Designing a nanobody against a cupin domain from Mizuhopecten yessoensis

The surface this nanobody covers is a short, continuous stretch of a cupin type-2 domain-containing protein from Mizuhopecten yessoensis. It runs through two strands and their adjoining loops, and presents aromatic rings, prolines, a methionine and a few charged side chains.

Target sequence: MSISRELKVEKWDEEVDGRLCEQSMERKLKLKGYSFTRYEFPPGMVFPDHSHNWTKKDSIVTGRFQFCMYGQTVTLEPGDMIDVPKKEVHNAAVKGSTPVVFYDATRT

Starting nanobody: QVQLVESGGGLVQAGGSLRLSCAASGFTFPIKPTAWYRQAPGKEREWVAAIRAGNGNTKYADSVKGRFTISRDNAKNTVYLQMNSLKPEDTAVYYCYVYARGSYWGQGTQVTVSA

Predicted complex (target, then binder):
């Protein structure tokens, strides 16, 4: 019997977080104590399986970003955030025709 | 400061093979994912294949699975695309792509597959 783990996706709440844009996403990450790097991923980009030795938070501002971990798949929508624990194998892909503005965040 | 230079394109008969190279400078592999895209005339650029720098894991578009192989040589900072069993529909400009702090594209190399 294996123990299932759950993908935990945080949704953007405009009453708390303000209107979604790059500036408000960066402010939210900074207030939560993260340092971050912005990327823009072209449509169709596929990220094969990998892991990393640190826990990070992935979030997007535009586009649709498919994320797979624990044998489960979720497609992030603008404003969504997901925690990616260290050492967990995951993959991802840009879905649709809109580029993804992506934030890769770690605690400082 | 990544600089990407593609080479190896050309004209080939259907069923033939070509090997594309993408020489990268300004970054050390294996820490960056690398991909190949292609763009046929009048069509949008499409993803073809990707490879993770650290573990060598790969993925391919369905249209090329079994025919194309992406690989890397870390000593030469070079990524390759071996294209076998080429078809006229593989005709396109092929672009090397790397993400890092930004998106980096090469200038492209033309592949033309004649019937």
């Amino acid at each position: 019997m294996s123990i299932s783990r759950e993908l935990k996706v945080e949704k953007w709440d405009e009453e708390v977080d303000g209107r979604l844009c790059e500036q408000s996403m960066e402010r939210k990450l900074k207030l939560k104590g993260y340092s971050f790097t912005r990327y823009e991923f072209p449509p169709g980009m596929v990220f094969p399986d990998h892991s990393h030795n640190w826990t990070k938070k992935d979030s997007i501002v535009t586009g649709r970003f498919q994320f797979c971990m624990y044998g489960q798949t979720v497609t992030l929508e603008p404003g969504d955030m997901i925690d990616v624990p260290k050492k967990e194998v995951h993959n991802a892909a840009v879905k649709g025709s809109t580029p993804v503005v992506f934030y890769d965040a770690t605690r400082t | 400061q990544v600089q990407l230079v593609e080479s190896g394109g050309g004209l080939v008969q259907a069923g033939g093979s070509l090997r594309l190279s993408c020489a990268a400078s300004g970054f050390t592999f294996p820490i960056k994912p690398t991909a190949w895209y292609r763009q046929a005339p009048g069509k949008e650029r499409e993803w073809v294949a990707a490879i993770r720098a650290g573990n060598g894991n790969t993925k391919y578009a369905d249209s090329v699975k079994g025919r194309f192989t992406i690989s890397r040589d870390n000593a030469k900072n070079t990524v390759y695309l071996q294209m076998n069993s080429l078809k006229p529909e593989d005709t396109a400009v092929y672009y090397c792509y790397v993400y890092a702090r930004g998106s980096y594209w090469g200038q492209g190399t033309q592949v033309t597959v004649s019937a």

Residues are numbered sequentially along each chain, not by an antibody scheme, and CDR1 to CDR3 are the nanobody's variable loops. All structures and binding effects here are computed, and only experiments could confirm them. Each mutant is made from the current lead and compared with it, beginning with the starting nanobody.

1. What does I51N do in CDR2? It is computed to be strongly unfavorable. The binder's Ile51 has no consistent contact with the target, yet with asparagine the model cannot place the nanobody reliably. Contacts do not explain this, though isoleucine may support the loop from within.

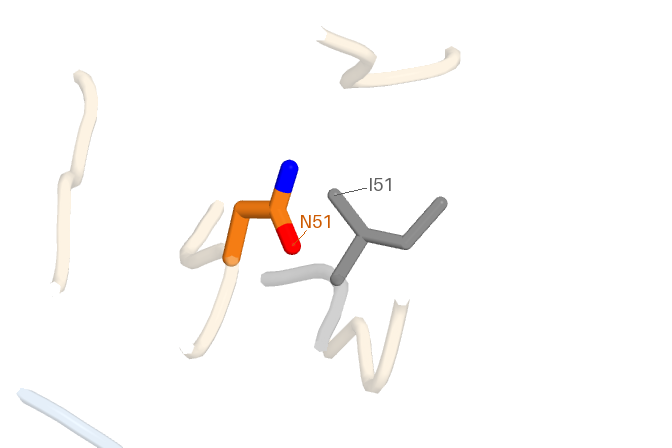
Close-up of I51N, with no target residue near enough to draw; close-ups show the old side chain in gray, the new one in orange and target residues in blue. Each close-up shows one of several predicted models, with close polar atoms joined by dashes; the text goes by what most predictions agree on, which may be fewer bonds.

2. How does N57K, also in CDR2, fare? It comes out far behind in the prediction. The binder's Asn57 hydrogen-bonds to the backbone of target Asp49, and the mutant has no dependable binding arrangement. Lysine near an aspartate sounds attractive, but a backbone bond probably suits the short amide better.

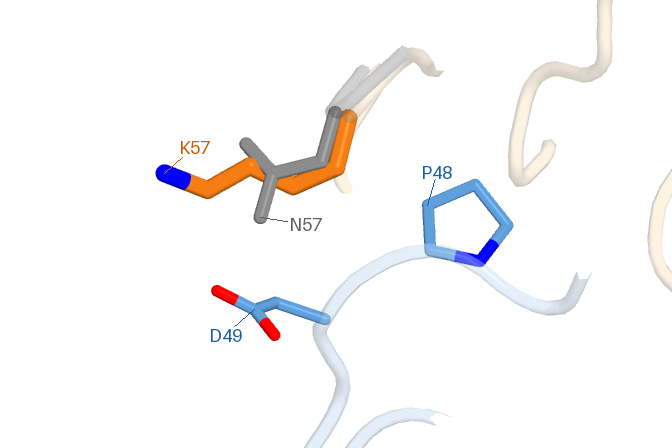
N57K beside target Pro48 and Asp49.

3. What happens with Y97D in CDR3? The mutant is much less likely to bind, by the model. The binder's Tyr97 rests against target Pro42 and Met45, and with aspartate its docking becomes uncertain. A small, charged group is presumably a poor cover for two nonpolar residues.

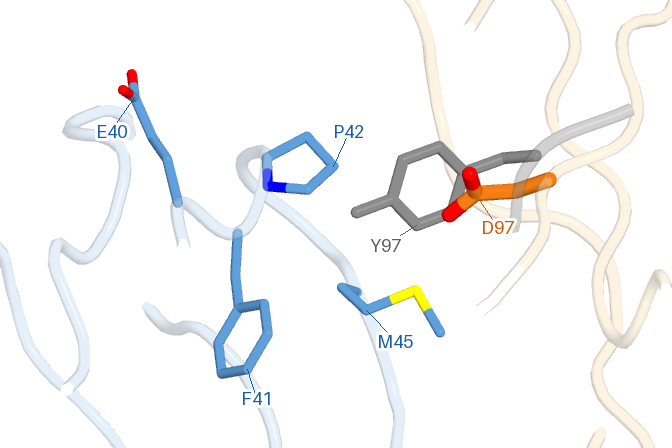
Y97D, overlaid on the earlier pose, near target Pro42 and Met45.

4. What about R52E, a charge reversal in CDR2? It is predicted to be highly deleterious. The binder's Arg52 lies along target Phe47, Pro48 and His50 and hydrogen-bonds to the Pro48 backbone. No trustworthy complex emerges with glutamate, which cannot donate that bond and may be repelled by the target's nearby Asp49.

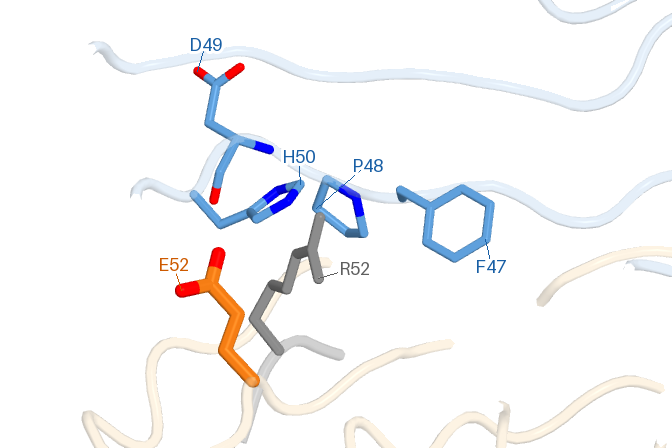
R52E with target Phe47, Pro48, Asp49 and His50.

5. How does Y97Q compare with the current lead? It falls far behind in the prediction. Glutamine is uncharged, yet the model again cannot settle on a position for the binder. This suggests that charge is not the whole problem, and that target Pro42 and Met45 favor the broad face of a ring.

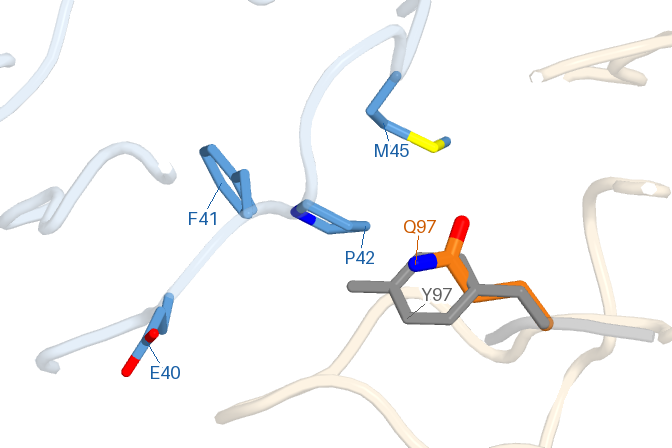
Y97Q, overlaid on the earlier pose, near target Pro42 and Met45.

6. And Y97K, at the same position? This mutation is computed to be very unfavorable too, leaving the complex poorly defined. Lysine has a hydrocarbon stem, but it is thin and flexible and ends in a charge. Acid, amide and amine all seem unable to replace tyrosine against target Pro42 and Met45.

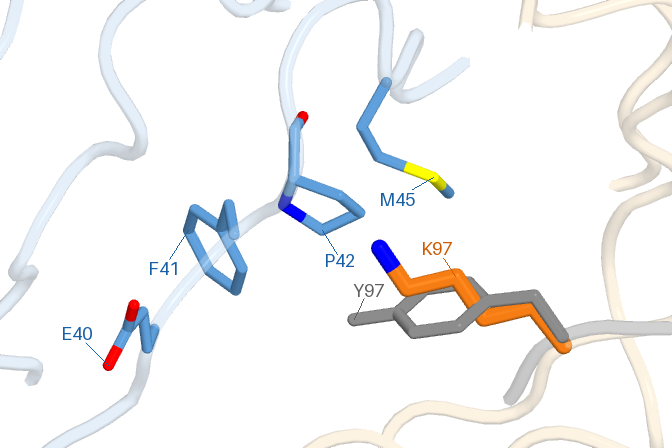
Y97K, overlaid on the earlier pose, near target Pro42 and Met45.

7. What follows from R101I in CDR3? By the model, binding becomes far less likely. The binder's Arg101 only grazes target Arg38 and Tyr39, but the isoleucine mutant cannot be placed with any assurance. Such light contact does not account for the loss; a branched, greasy residue may alter the loop's shape.

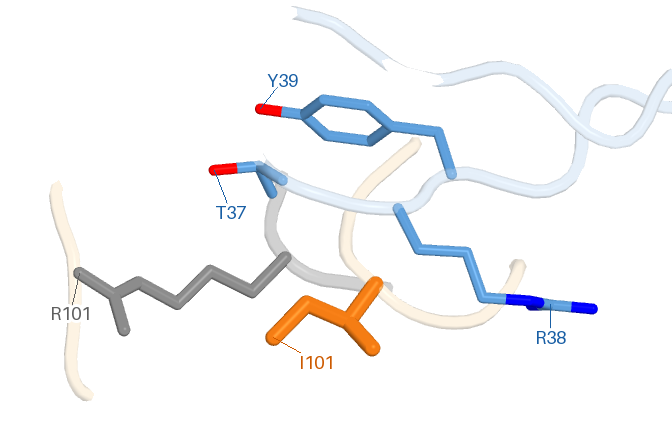
R101I near target Thr37, Arg38 and Tyr39.

8. Where does K59V in CDR2 land? The prediction puts it far behind. The binder's Lys59 leans against target Val46 and Pro48, presumably through its hydrocarbon stem, and the valine mutant has no reliable placement. Although nonpolar, valine may be too short to reach them.

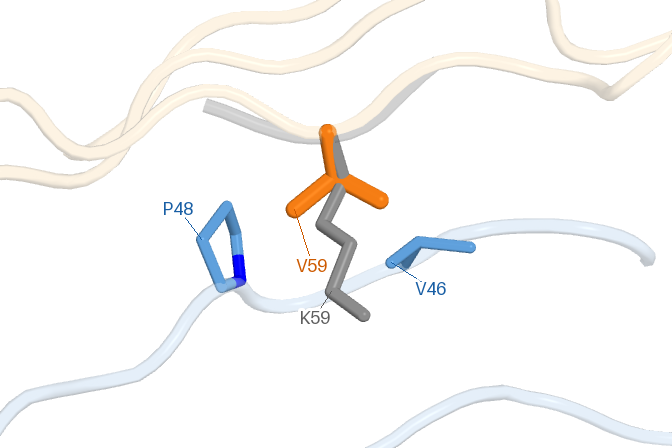
K59V, overlaid on the earlier pose, near target Val46 and Pro48.

9. What is the effect of Y99H in CDR3? It is predicted to be severely deleterious. The binder's Tyr99 sits against an aromatic cluster of target Tyr39, Phe41 and Phe47, and histidine leaves the docking in doubt. It keeps a ring, but probably one too polar for these neighbors.

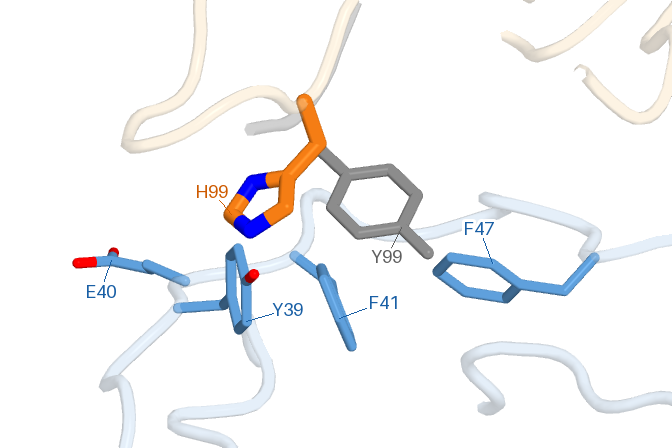
Y99H, overlaid on the earlier pose, with target Tyr39, Phe41 and Phe47.

10. What if that position takes Y99L instead? The mutation is computed to be favorable, and the mutant becomes the current lead. Leucine touches the same target residues as tyrosine: Tyr39, Phe41 and Phe47. Taken with histidine, this suggests that the cluster rewards a well-fitting hydrophobic side chain more than a ring as such.

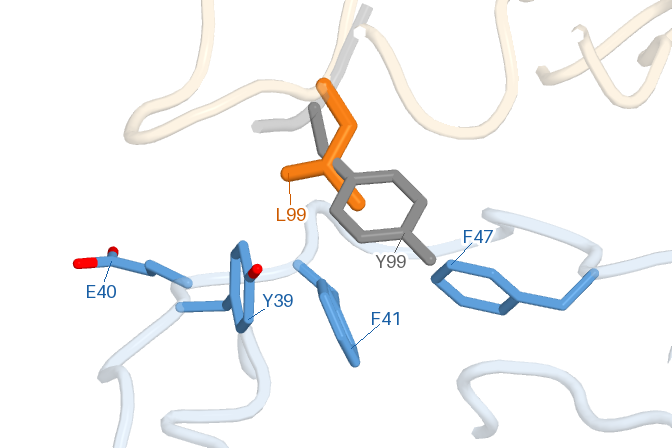
Y99L with target Tyr39, Phe41 and Phe47.

11. With Leu99 in place, what does R52G do? It comes out behind in the prediction. Arginine's contacts with target Phe47, Pro48 and His50, including its hydrogen bond, shrink to a light touch on Pro48. The binder's Ala50 gains contact with target Val46, but its Lys32 loses Tyr39, its Pro33 loses Met45, and its Asn55 no longer bonds to the Asp49 backbone. Removing one side chain appears to loosen both CDR1 and CDR2.

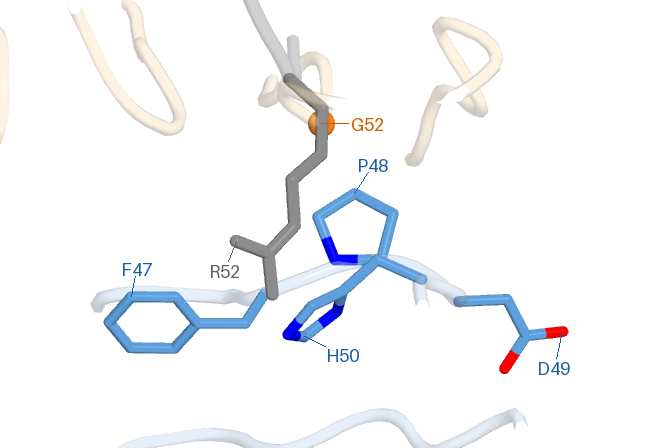
R52G with target Phe47, Pro48, Asp49 and His50.

12. How does R52M turn out? This mutant is more likely to bind, by the model, and takes over as the current lead. Methionine keeps the contacts with target Phe47, Pro48 and His50 but gives up the hydrogen bond, while the binder's framework Tyr37 gains contact with target Pro42. Arginine's main contribution thus seems to be its long, flexible stem, which methionine supplies without a charge.

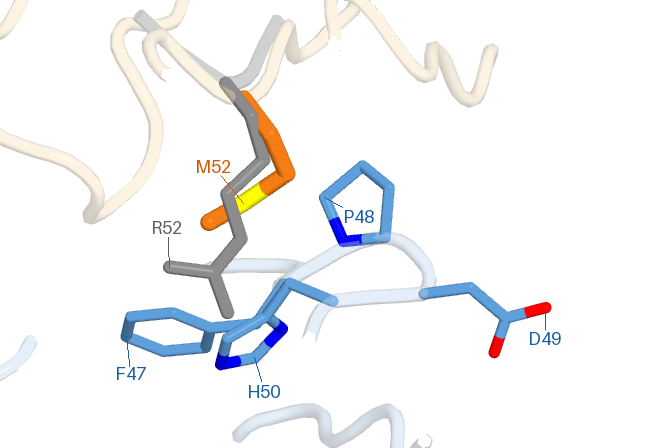
R52M with target Phe47, Pro48, Asp49 and His50.

13. What does K32I in CDR1 bring to the Leu99 and Met52 background? It is predicted to be strongly deleterious. The binder's Lys32 lies against target Tyr39 and forms a salt bridge with target Asp104, although it is also near the like charge of target Lys56. Isoleucine makes no lasting target contact, and the binder's Lys59 loses Pro48. The packing and salt bridge apparently outweigh any repulsion.

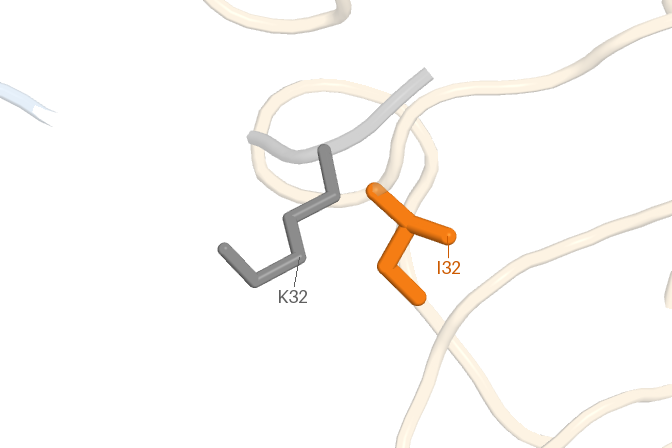
K32I, with the old binder overlaid on the new pose and no target residue near enough to draw.

14. What about P33L, one residue along? It comes out ahead in the prediction and joins Leu99 and Met52 in the current lead. Like proline, leucine touches target Met45 and Phe47. The binder's Leu99 now reaches Met45 too, while its Ala35 loses Met45 and its Tyr37 stops packing against Pro42 and Met45. The two leucines may cover this hydrophobic patch more snugly, though the contacts show a trade rather than a simple gain.

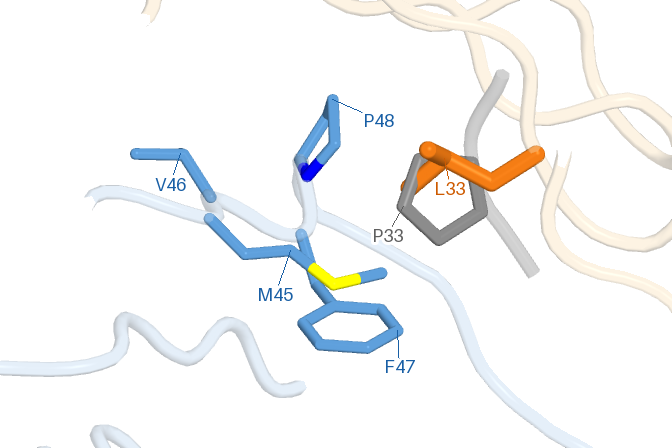
P33L with target Met45, Val46, Phe47 and Pro48.

15. How does the current lead respond to A50Y in CDR2? The change is computed to be highly unfavorable. The binder's Ala50 sits directly against target Pro48, and with tyrosine no convincing complex is found. Where a methyl group already touches the target, a large ring probably has no room.

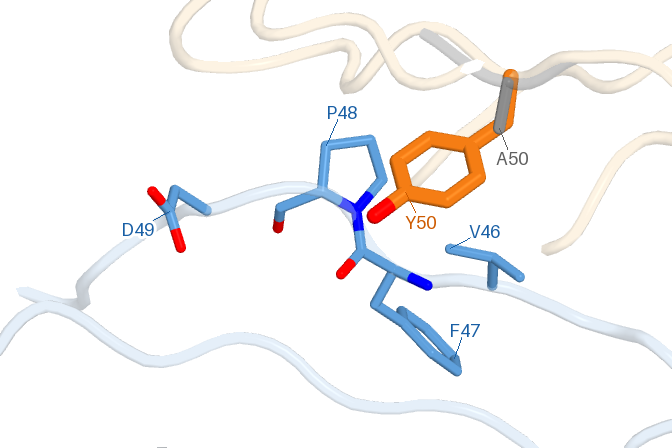
A50Y, overlaid on the earlier pose, near target Val46, Phe47 and Pro48.

16. What does M52Y do nearby? The model makes this mutant much less likely to bind. The binder's Met52 fits along target Phe47, Pro48 and His50, whereas tyrosine leaves the binding geometry unresolved. A wide, rigid ring may be unable to follow a surface that flexible methionine and arginine both accommodate.

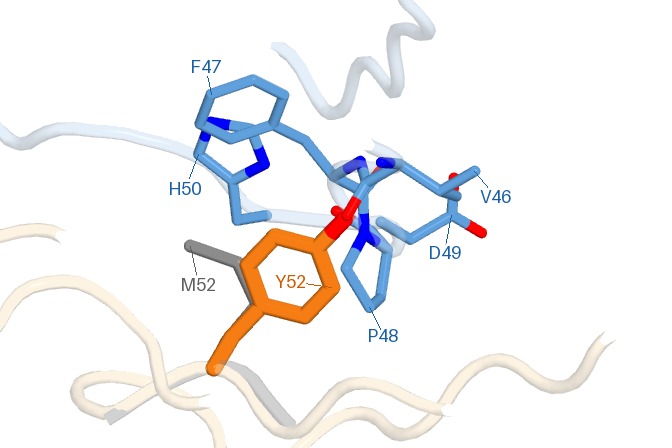
M52Y, overlaid on the earlier pose, with target Phe47, Pro48 and His50.

17. How does S103R in CDR3 compare? It finishes far behind in the prediction. The binder's Ser103 hydrogen-bonds to the backbone of target Glu40, and the arginine mutant has no well-determined placement. Despite the opposite charges, arginine's bulk may prevent the close approach that a backbone bond needs.

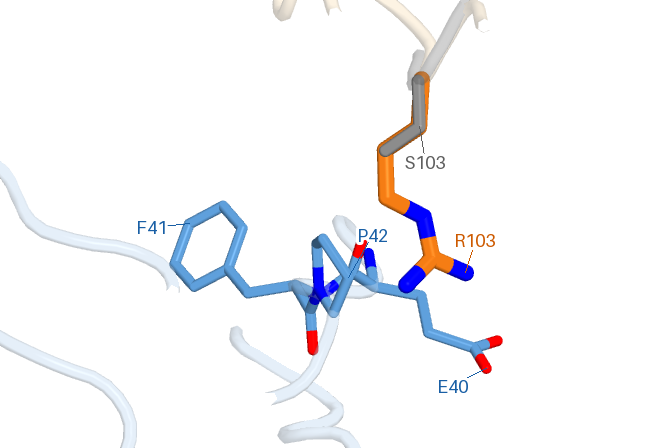
S103R, overlaid on the earlier pose, near target Glu40, Phe41 and Pro42.

18. What is the result of M52E? It is predicted to be very deleterious. Glutamate still touches target Pro48 and His50 but loses methionine's contact with Phe47. As with R52E, a negative charge seems ill suited to a site beside an aromatic ring and close to target Asp49.

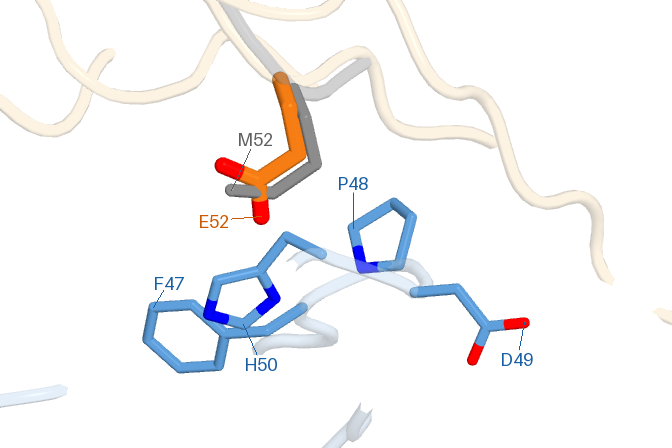
M52E with target Phe47, Pro48, Asp49 and His50.

19. And what of M52G? It is computed to be unfavorable, though less so than glutamate or tyrosine. Glycine only brushes target Pro48, giving up methionine's contacts with Phe47 and His50. Leaving this site empty appears to cost less than filling it with an ill-matched side chain.

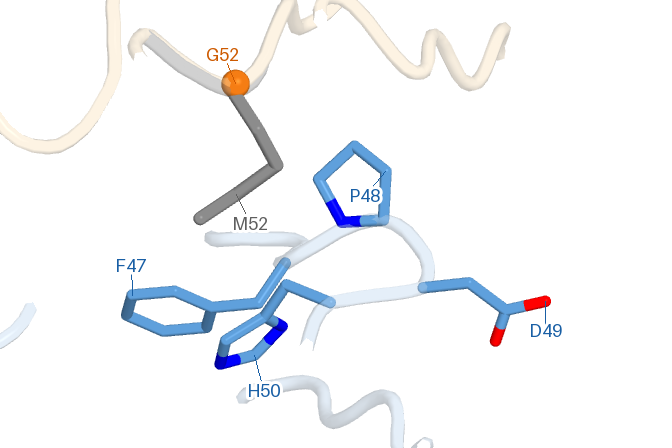
M52G with target Phe47, Pro48, Asp49 and His50.

The best design overall carries P33L+R52M+Y99L. It comes out far ahead of the starting nanobody in the prediction, and its interface is modelled with confidence.

Final nanobody: QVQLVESGGGLVQAGGSLRLSCAASGFTFPIKLTAWYRQAPGKEREWVAAIMAGNGNTKYADSVKGRFTISRDNAKNTVYLQMNSLKPEDTAVYYCYVLARGSYWGQGTQVTVSA

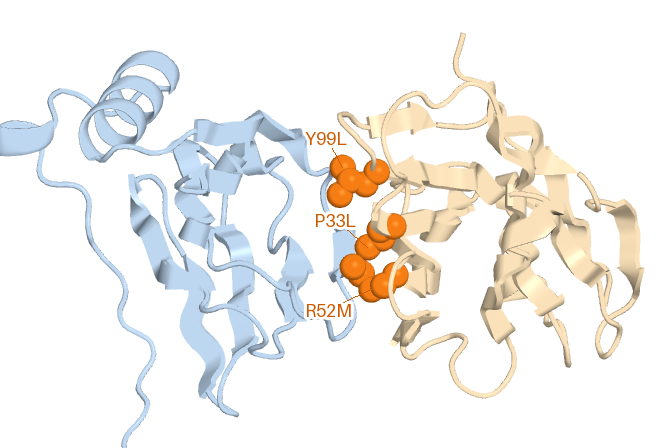
The whole final complex, with the target in pale blue, the binder in pale orange and the side chains that differ from the start as orange spheres.

Against this target, the predictions favor hydrophobic coverage of the stretch from Tyr39 to His50, with hydrogen bonds to its backbone. Leucines at binder positions 33 and 99 share target Met45 and Phe47, and Leu99 also meets Tyr39 and Phe41. Binder position 52 does best with long, flexible, uncharged methionine along target Phe47, Pro48 and His50. Position 97 favors its tyrosine over target Pro42 and Met45, and position 50 its small alanine against Pro48.

Around this core, the predictions favor keeping the binder's Lys32 and Lys59, whose long side chains reach target Tyr39 and Val46 respectively, and its compact Asn57 and Ser103, which bond to the backbone of Asp49 and Glu40. The binder's Asn55 and Tyr37 add backbone bonds, and its Trp47 and Trp105 add packing, though no mutant tests them.

The predictions argue against polar or charged replacements at binder positions 97 and 99, large rings at 50 and 52, glutamate or glycine at 52, and long basic residues in place of Asn57 or Ser103. They also favor leaving the binder's Ile51 and Arg101 in place, even though neither makes much contact with the target.